Scientist: The target is a bacterial CBS domain-containing protein. What is its site like?

Colleague: It combines helices and loops, with aromatic side chains beside an acidic stretch. The structures and binding effects we discuss are computed, not measured.

Scientist: The target sequence is MKVKDVMLEEIPKLSRNDGLLKAVGLFSSFDLDIIPVVDEDNNYIGVVRKRDLIWPFLSFLEEDTERGISVVMDYPSIYLIDDVMEWDYPSVEGEKDIATAIGMMEAESLEAIPVVEEGRLIGILTNSIILNLFFPETPS

Our starting design, a 71-residue helical minibinder, is SRLEEILERFVDETRKIRAAIIADAREEVAESGGDRERNREIRRDAKNNAKSFYNFSARDYLEAVEEELAR

Predicted starting complex, target first:
């Protein structure tokens, strides 16, 4: 069983120069904890986690937020995906066995991993997909 | 305006320092010989350092805005 045989193929993607509001919109629309980042040739270059969009507000929330609210409202238009993305996040080749991919996810404590073919993004493997392989009898 | 200059300085500084921290971490990872545990520590430290600098700079930014508005 290959990773490419079970992965999600129709997934949202981001570019380095996208604004953070696009990522917020994608997280609201998809049940994913990470979104892959690609270049103009669809090469995989990193990911954005939901927490990457949250931690930058913490300093303003911990101070008196009445002054910081104006800055927080401007934050998404100022910073780019490139400013917050996880730059060295693992990926797996689609031709790898699912056991190898699960082992990588365990070793790196990952809930999801981008799937690539010769450096290009082709999908994502998630813990939800892996669970469905082991427990296919539980439809919603 | 002066408030726009204060904001641009904050964004430019945080962006520049993060890029430098990441560049140093990438170089250290490249020199480590593939030690997975060591590389995980290098990446974690880089992320924490960038966050600390950002948080410190955000406090300075808010103080500069407050001083400008009090004029």
């Amino acid at each position: 069983m290959k990773v490419k045989d079970v992965m999600l193929e129709e997934i949202p993607k981001l570019s380095r120069n996208d604004g953070l509001l696009k990522a917020v919109g994608l997280f609201s629309s998809f049940d994913l904890d990470i979104i892959p980042v690609v270049d103009e040739d669809n090469n995989y270059i990193g990911v954005v986690r939901k927490r990457d969009l949250i931690w930058p507000f913490l300093s303003f929330l911990e101070e008196d937020t009445e002054r910081g609210i104006s800055v927080v409202m401007d934050y998404p238009s100022i910073y780019l995906i490139d400013d917050v993305m996880e730059w060295d996040y693992p990926s797996v080749e689609g031709e790898k066995d699912i056991a190898t991919a699960i082992g990588m996810m365990e070793a790196e404590s990952l809930e999801a991993i981008p799937v690539v073919e010769e450096g290009r993004l082709i999908g994502i493997l998630t813990n939800s997909i892996i669970l469905n392989l082991f427990f296919p009898e539980t439809p919603s | 305006s002066r408030l726009e200059e204060i904001l641009e300085r904050f964004v430019d500084e945080t962006r520049k320092i993060r890029a430098a921290i990441i560049a140093d971490a990438r170089e250290e990872v490249a020199e480590s010989g593939g030690d997975r545990e060591r590389n995980r520590e290098i990446r974690r430290d880089a992320k924490n350092n960038a966050k600390s600098f950002y948080n410190f700079s955000a406090r300075d930014y808010l103080e500069a805005v407050e001083e400008e508005l009090a004029r």

For the opening round, is the binder's R40→L/R43→Q/E66→K positive, negative or null for affinity?

Colleague: Negative, the predictions suggest, with no reliable bound structure. The original residues form salt bridges with target E108, D88 and R67, respectively, which none of the replacements can keep.

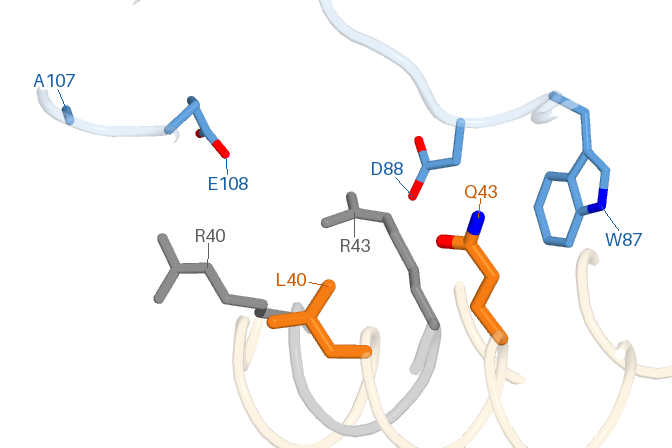
R43→Q and R40→L near target W87, D88 and E108, with old side chains gray, new ones orange and target residues blue. Dashes in these pictures mark polar contacts in a single prediction; the description keeps to bonds found in a majority of the models.

Scientist: Would you classify R15→L/K51→R/A58→G as affinity-enhancing, affinity-reducing or neutral?

Colleague: Predicted to be affinity-reducing, and the placement becomes uncertain. Leucine cannot reproduce binder R15's salt bridge to target D83, position 51 stays positive near target R51, and glycine removes a methyl group from against target F60.

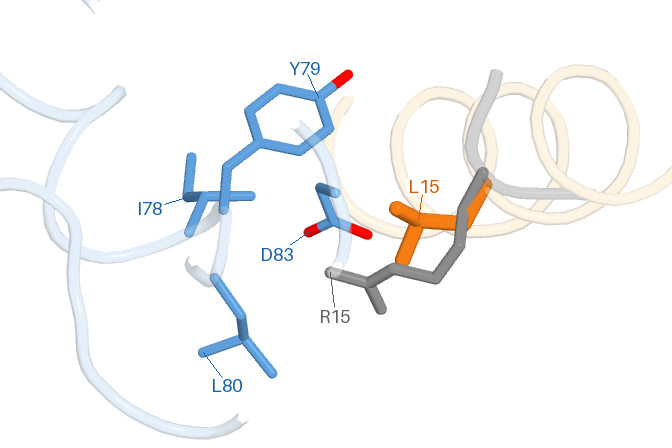
R15→L overlaid on the earlier pose, near target I78 and D83.

Scientist: How would you describe the impact of V11→W/R26→W?

Colleague: Negative in the model, which finds no convincing complex. Binder V11 rests against target I78 and Y79, and binder R26 against target W87. Tryptophan may be too bulky at either spot.

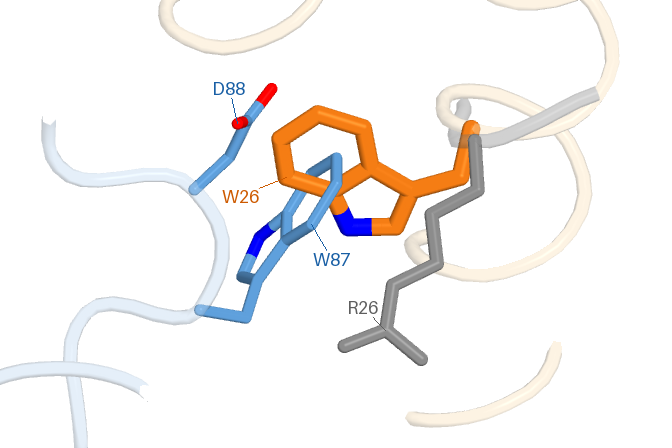
R26→W overlaid on the earlier pose, near target W87 and D88.

Scientist: Would R43→Y/N55→E be a gain or a loss?

Colleague: Neither is predicted, so we keep the starting design. Tyrosine still lies against target W87 and D88, while binder K47 takes over the salt bridge to D88, perhaps compensating. Glutamate only grazes target S59, where asparagine made a hydrogen bond.

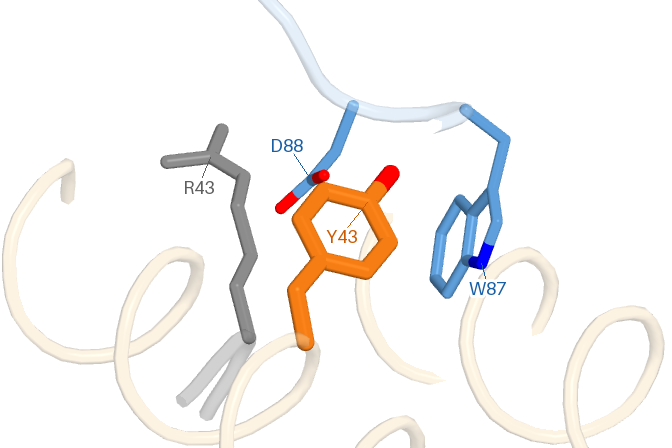
R43→Y beside target W87 and D88.

Scientist: How do you rate R18→A/I22→V/R40→W?

Colleague: Negative, by prediction, with no dependable pose. Alanine cannot supply binder R18's hydrogen bonds to the target backbone at D82, D83 and M85. Valine offers target W87 less surface, and tryptophan cannot pair charges with target E108.

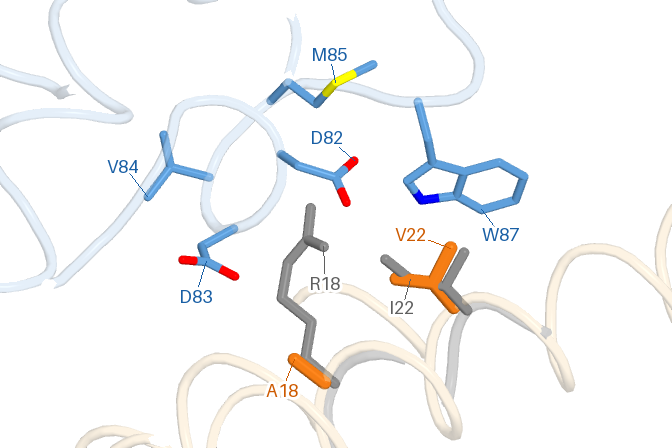
R18→A and I22→V overlaid on the earlier pose, near target D82, D83, M85 and W87.

Scientist: Which class does F10→Y/R15→H/K47→E fall into?

Colleague: Affinity-reducing, the model suggests, and its placement is unreliable. Tyrosine adds a hydroxyl where phenylalanine meets target F60. Mostly neutral histidine and negative glutamate replace the positive partners of target D83 and E86, plausibly a poor match for that acidic stretch.

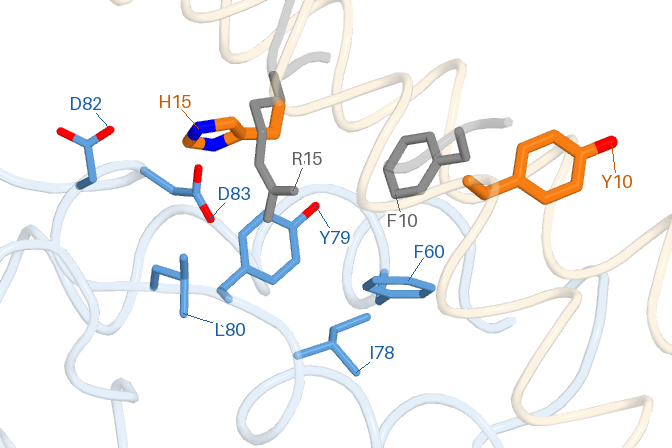
R15→H and F10→Y near target F60, I78 and D83.

Scientist: What impact does R43→N/Y54→L/N55→L have?

Colleague: A large positive one, as computed, making this the best design so far. Binder L54 keeps the tyrosine's packing against target W55, P56 and Y79. Binder L55 adds nonpolar contact with target W55, P56 and L58, while binder N43 touches target D88 without a salt bridge. Better hydrophobic coverage may outweigh that lost charge pair, though the substitutions share the credit.

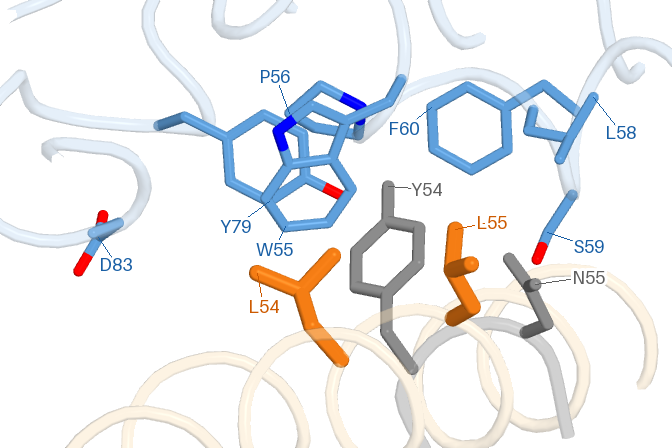
Y54→L and N55→L near target W55, P56, L58 and Y79.

Scientist: Is S32→T/K47→F a gain or a loss?

Colleague: A large predicted gain, and both carry forward. Binder position 32 has no lasting target contact before or after. Position 47 trades a salt bridge with target D88 for packing against target D52, M85, E86 and W87, where methionine and tryptophan should suit an aromatic ring. The pose also shifts, bringing binder V11 against target Y75, I78 and Y79, so the benefit may be distributed.

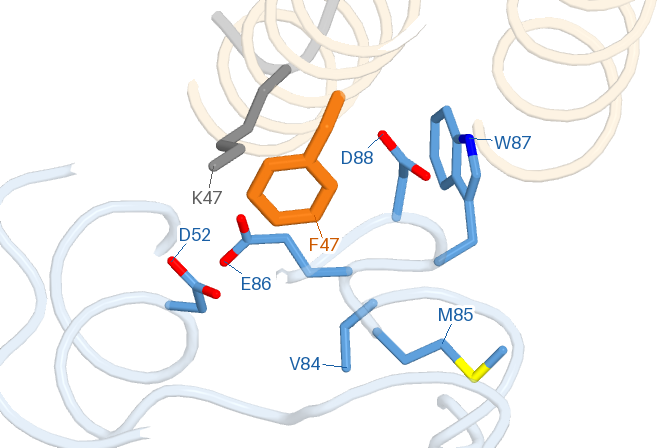
K47→F among target D52, M85, E86 and W87.

Scientist: What rating does R18→K/L55→Y get?

Colleague: Negative for predicted affinity, against the best design so far. Tyrosine touches target W55 and P56 as leucine does. Lysine keeps backbone hydrogen bonds to target D82 and D83 but loses M85, along with packing on V84 and W87. Arginine's broad tip may reach more partners at once.

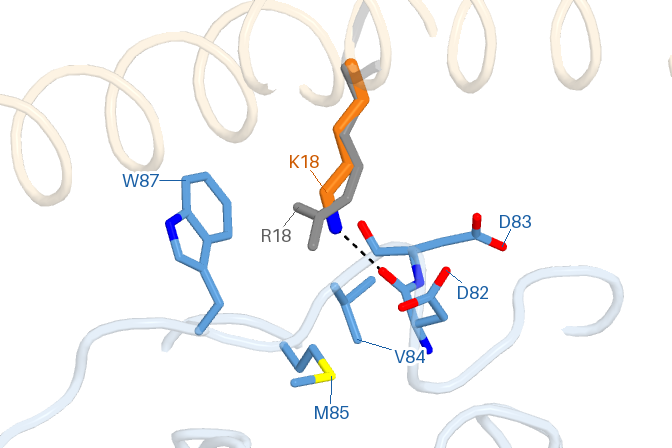
R18→K beside target D82, D83, M85 and W87.

Scientist: How would you classify R18→N/A58→Y?

Colleague: Strongly affinity-reducing in the prediction, with no trustworthy pose. Asparagine is probably too short for arginine's backbone bonds, and tyrosine may crowd the spot where alanine meets target Y75.

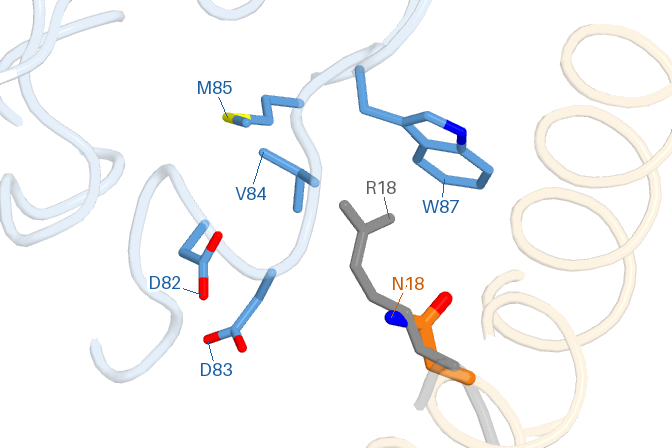
R18→N overlaid on the earlier pose, near target D82, D83 and M85.

Scientist: And the impact of T14→K/F47→K?

Colleague: Negative, as modelled. Binder K14 swaps a hydrogen bond to target Y79 for a salt bridge to target D83. Binder K47 pairs with target D88 again but leaves D52, M85 and E86. The pose moves, and two new salt bridges apparently don't repay what is lost.

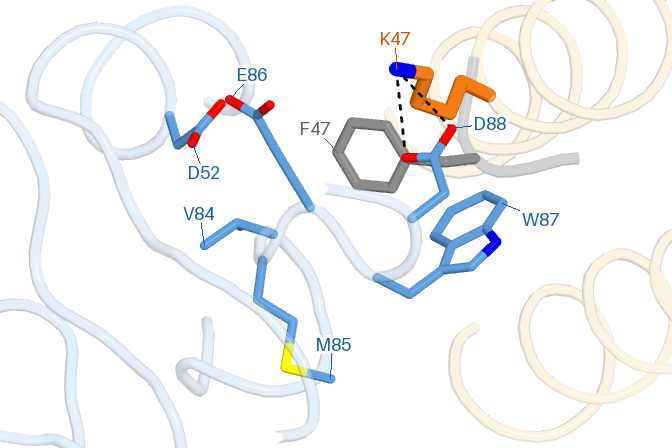
F47→K near target M85, W87 and D88.

Scientist: Would T14→K/R18→K be a gain or a loss?

Colleague: A predicted loss. Binder K14 again bridges to target D83, but binder K18 retains only the D82 backbone bond of the original three. The shifted pose also separates binder V11 from target Y75, I78 and Y79. Charge alone seems insufficient here.

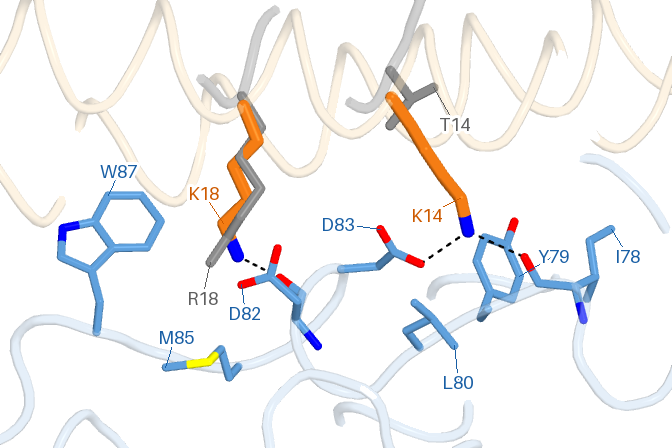
R18→K and T14→K near target Y79, D82 and D83.

Scientist: Rate L7→A/R59→N for me.

Colleague: Positive, the model indicates, giving a new best design so far. Alanine keeps target Y75 but gives up D74 and I78, while asparagine turns simple contact with target S59 into a hydrogen bond. That bond may help, but the contacts don't explain why less packing is tolerated.

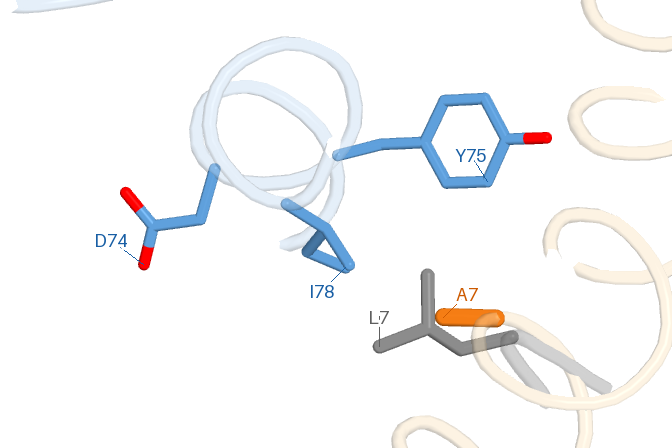
L7→A beside target D74, Y75 and I78.

Scientist: Where would you class T14→F/E66→R?

Colleague: Neutral for predicted affinity, so neither is kept. Phenylalanine loses the hydrogen bond to target Y79 but lies against Y79 and D83, possibly an even trade. Neither side chain at binder position 66 holds a stable target contact.

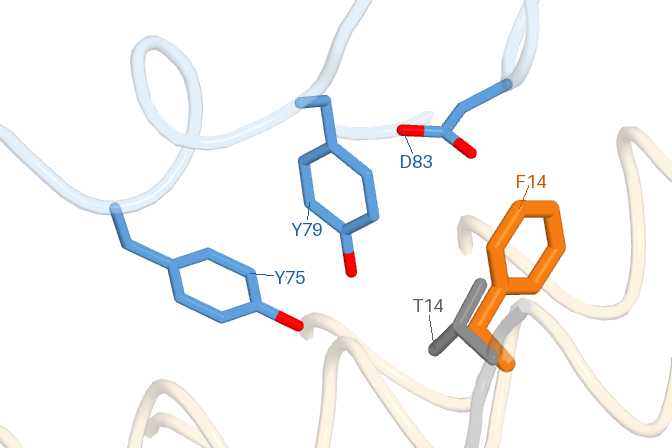
T14→F near target Y75, Y79 and D83.

Scientist: What effect does R15→E/S57→Q/A58→I have?

Colleague: A strongly negative one is predicted, with no credible complex. Glutamate puts a like charge where arginine pairs with target D83. Binder S57 only brushes target Y75, but A58 now sits against target F57, where branched isoleucine may not fit.

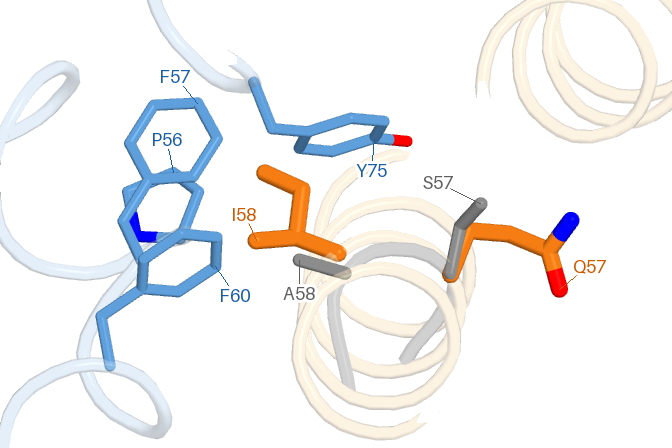
A58→I and S57→Q overlaid on the earlier pose, near target F57 and Y75.

Scientist: Gain or loss for R18→K/Y61→G/E66→D?

Colleague: A large computed loss. Lysine again keeps just one backbone bond, and glycine removes the ring lying against target F60, V72 and Y75. Aspartate gains a salt bridge to target R67 but sits near the like-charged target E63.

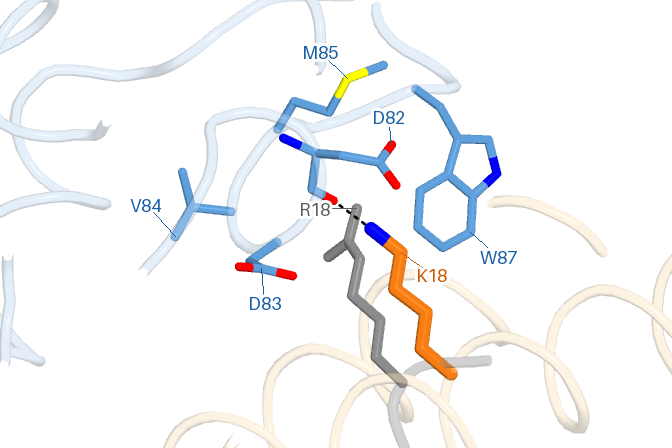
R18→K near target D82, M85 and W87.

Scientist: How does F10→M/R18→N/L69→R rate?

Colleague: Strongly negative in the model, with the binding position unresolved. Methionine replaces a ring against target Y75, asparagine again shortens binder position 18, and arginine may bring a positive charge toward target R67, which leucine only skims.

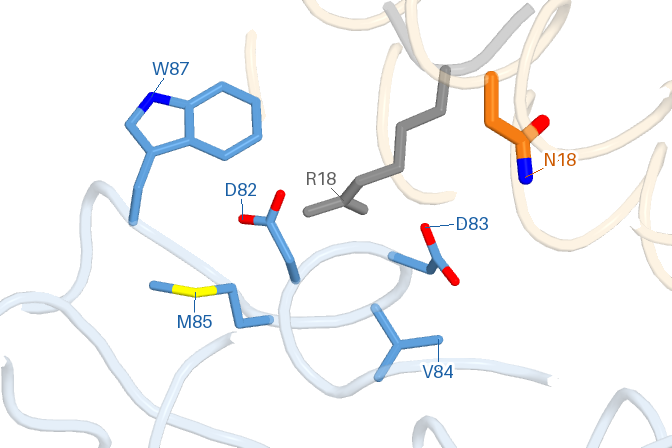
R18→N near target D82, D83 and M85.

Scientist: Which design comes out best overall?

Colleague: The one carrying L7→A/S32→T/R43→N/K47→F/Y54→L/N55→L/R59→N. It is predicted to bind far better than the start, with a confidently modelled interface. Its sequence is SRLEEIAERFVDETRKIRAAIIADAREEVAETGGDRERNREINRDAFNNAKSFLLFSANDYLEAVEEELAR

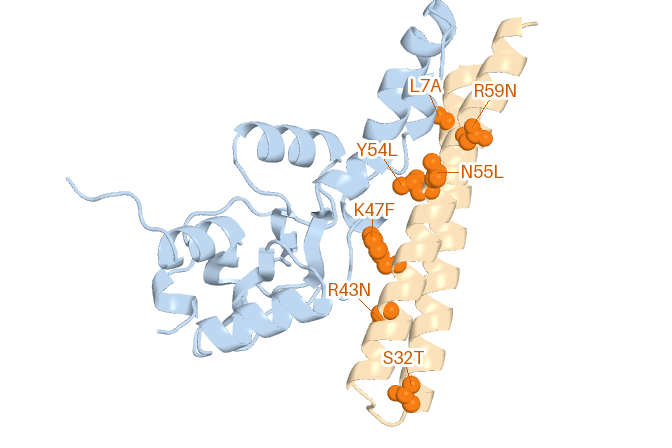
The final complex, with the target pale blue, the binder pale orange and substituted side chains as orange spheres.

Scientist: So what does this target want from a binder?

Colleague: The predictions favor arginines facing its acidic stretch: binder R18 bonding to the backbone of target D82, D83 and M85, R15 pairing with target D83, and R40 with target E86, D88 and E108.

They also favor nonpolar coverage: an aromatic ring at binder 47 against target M85 and W87, leucines at 54 and 55 around target P56, and F10, V11 and Y61 around target Y75. Binder 58 seems to suit alanine, and 59 a hydrogen-bonding partner for target S59.

They argue against replacing R15 or R18, even with lysine at 18, adding bulk at 11 or 58, stripping the ring from 61, or trading packing for salt bridges. Since every round combines substitutions, each single-position preference remains an inference.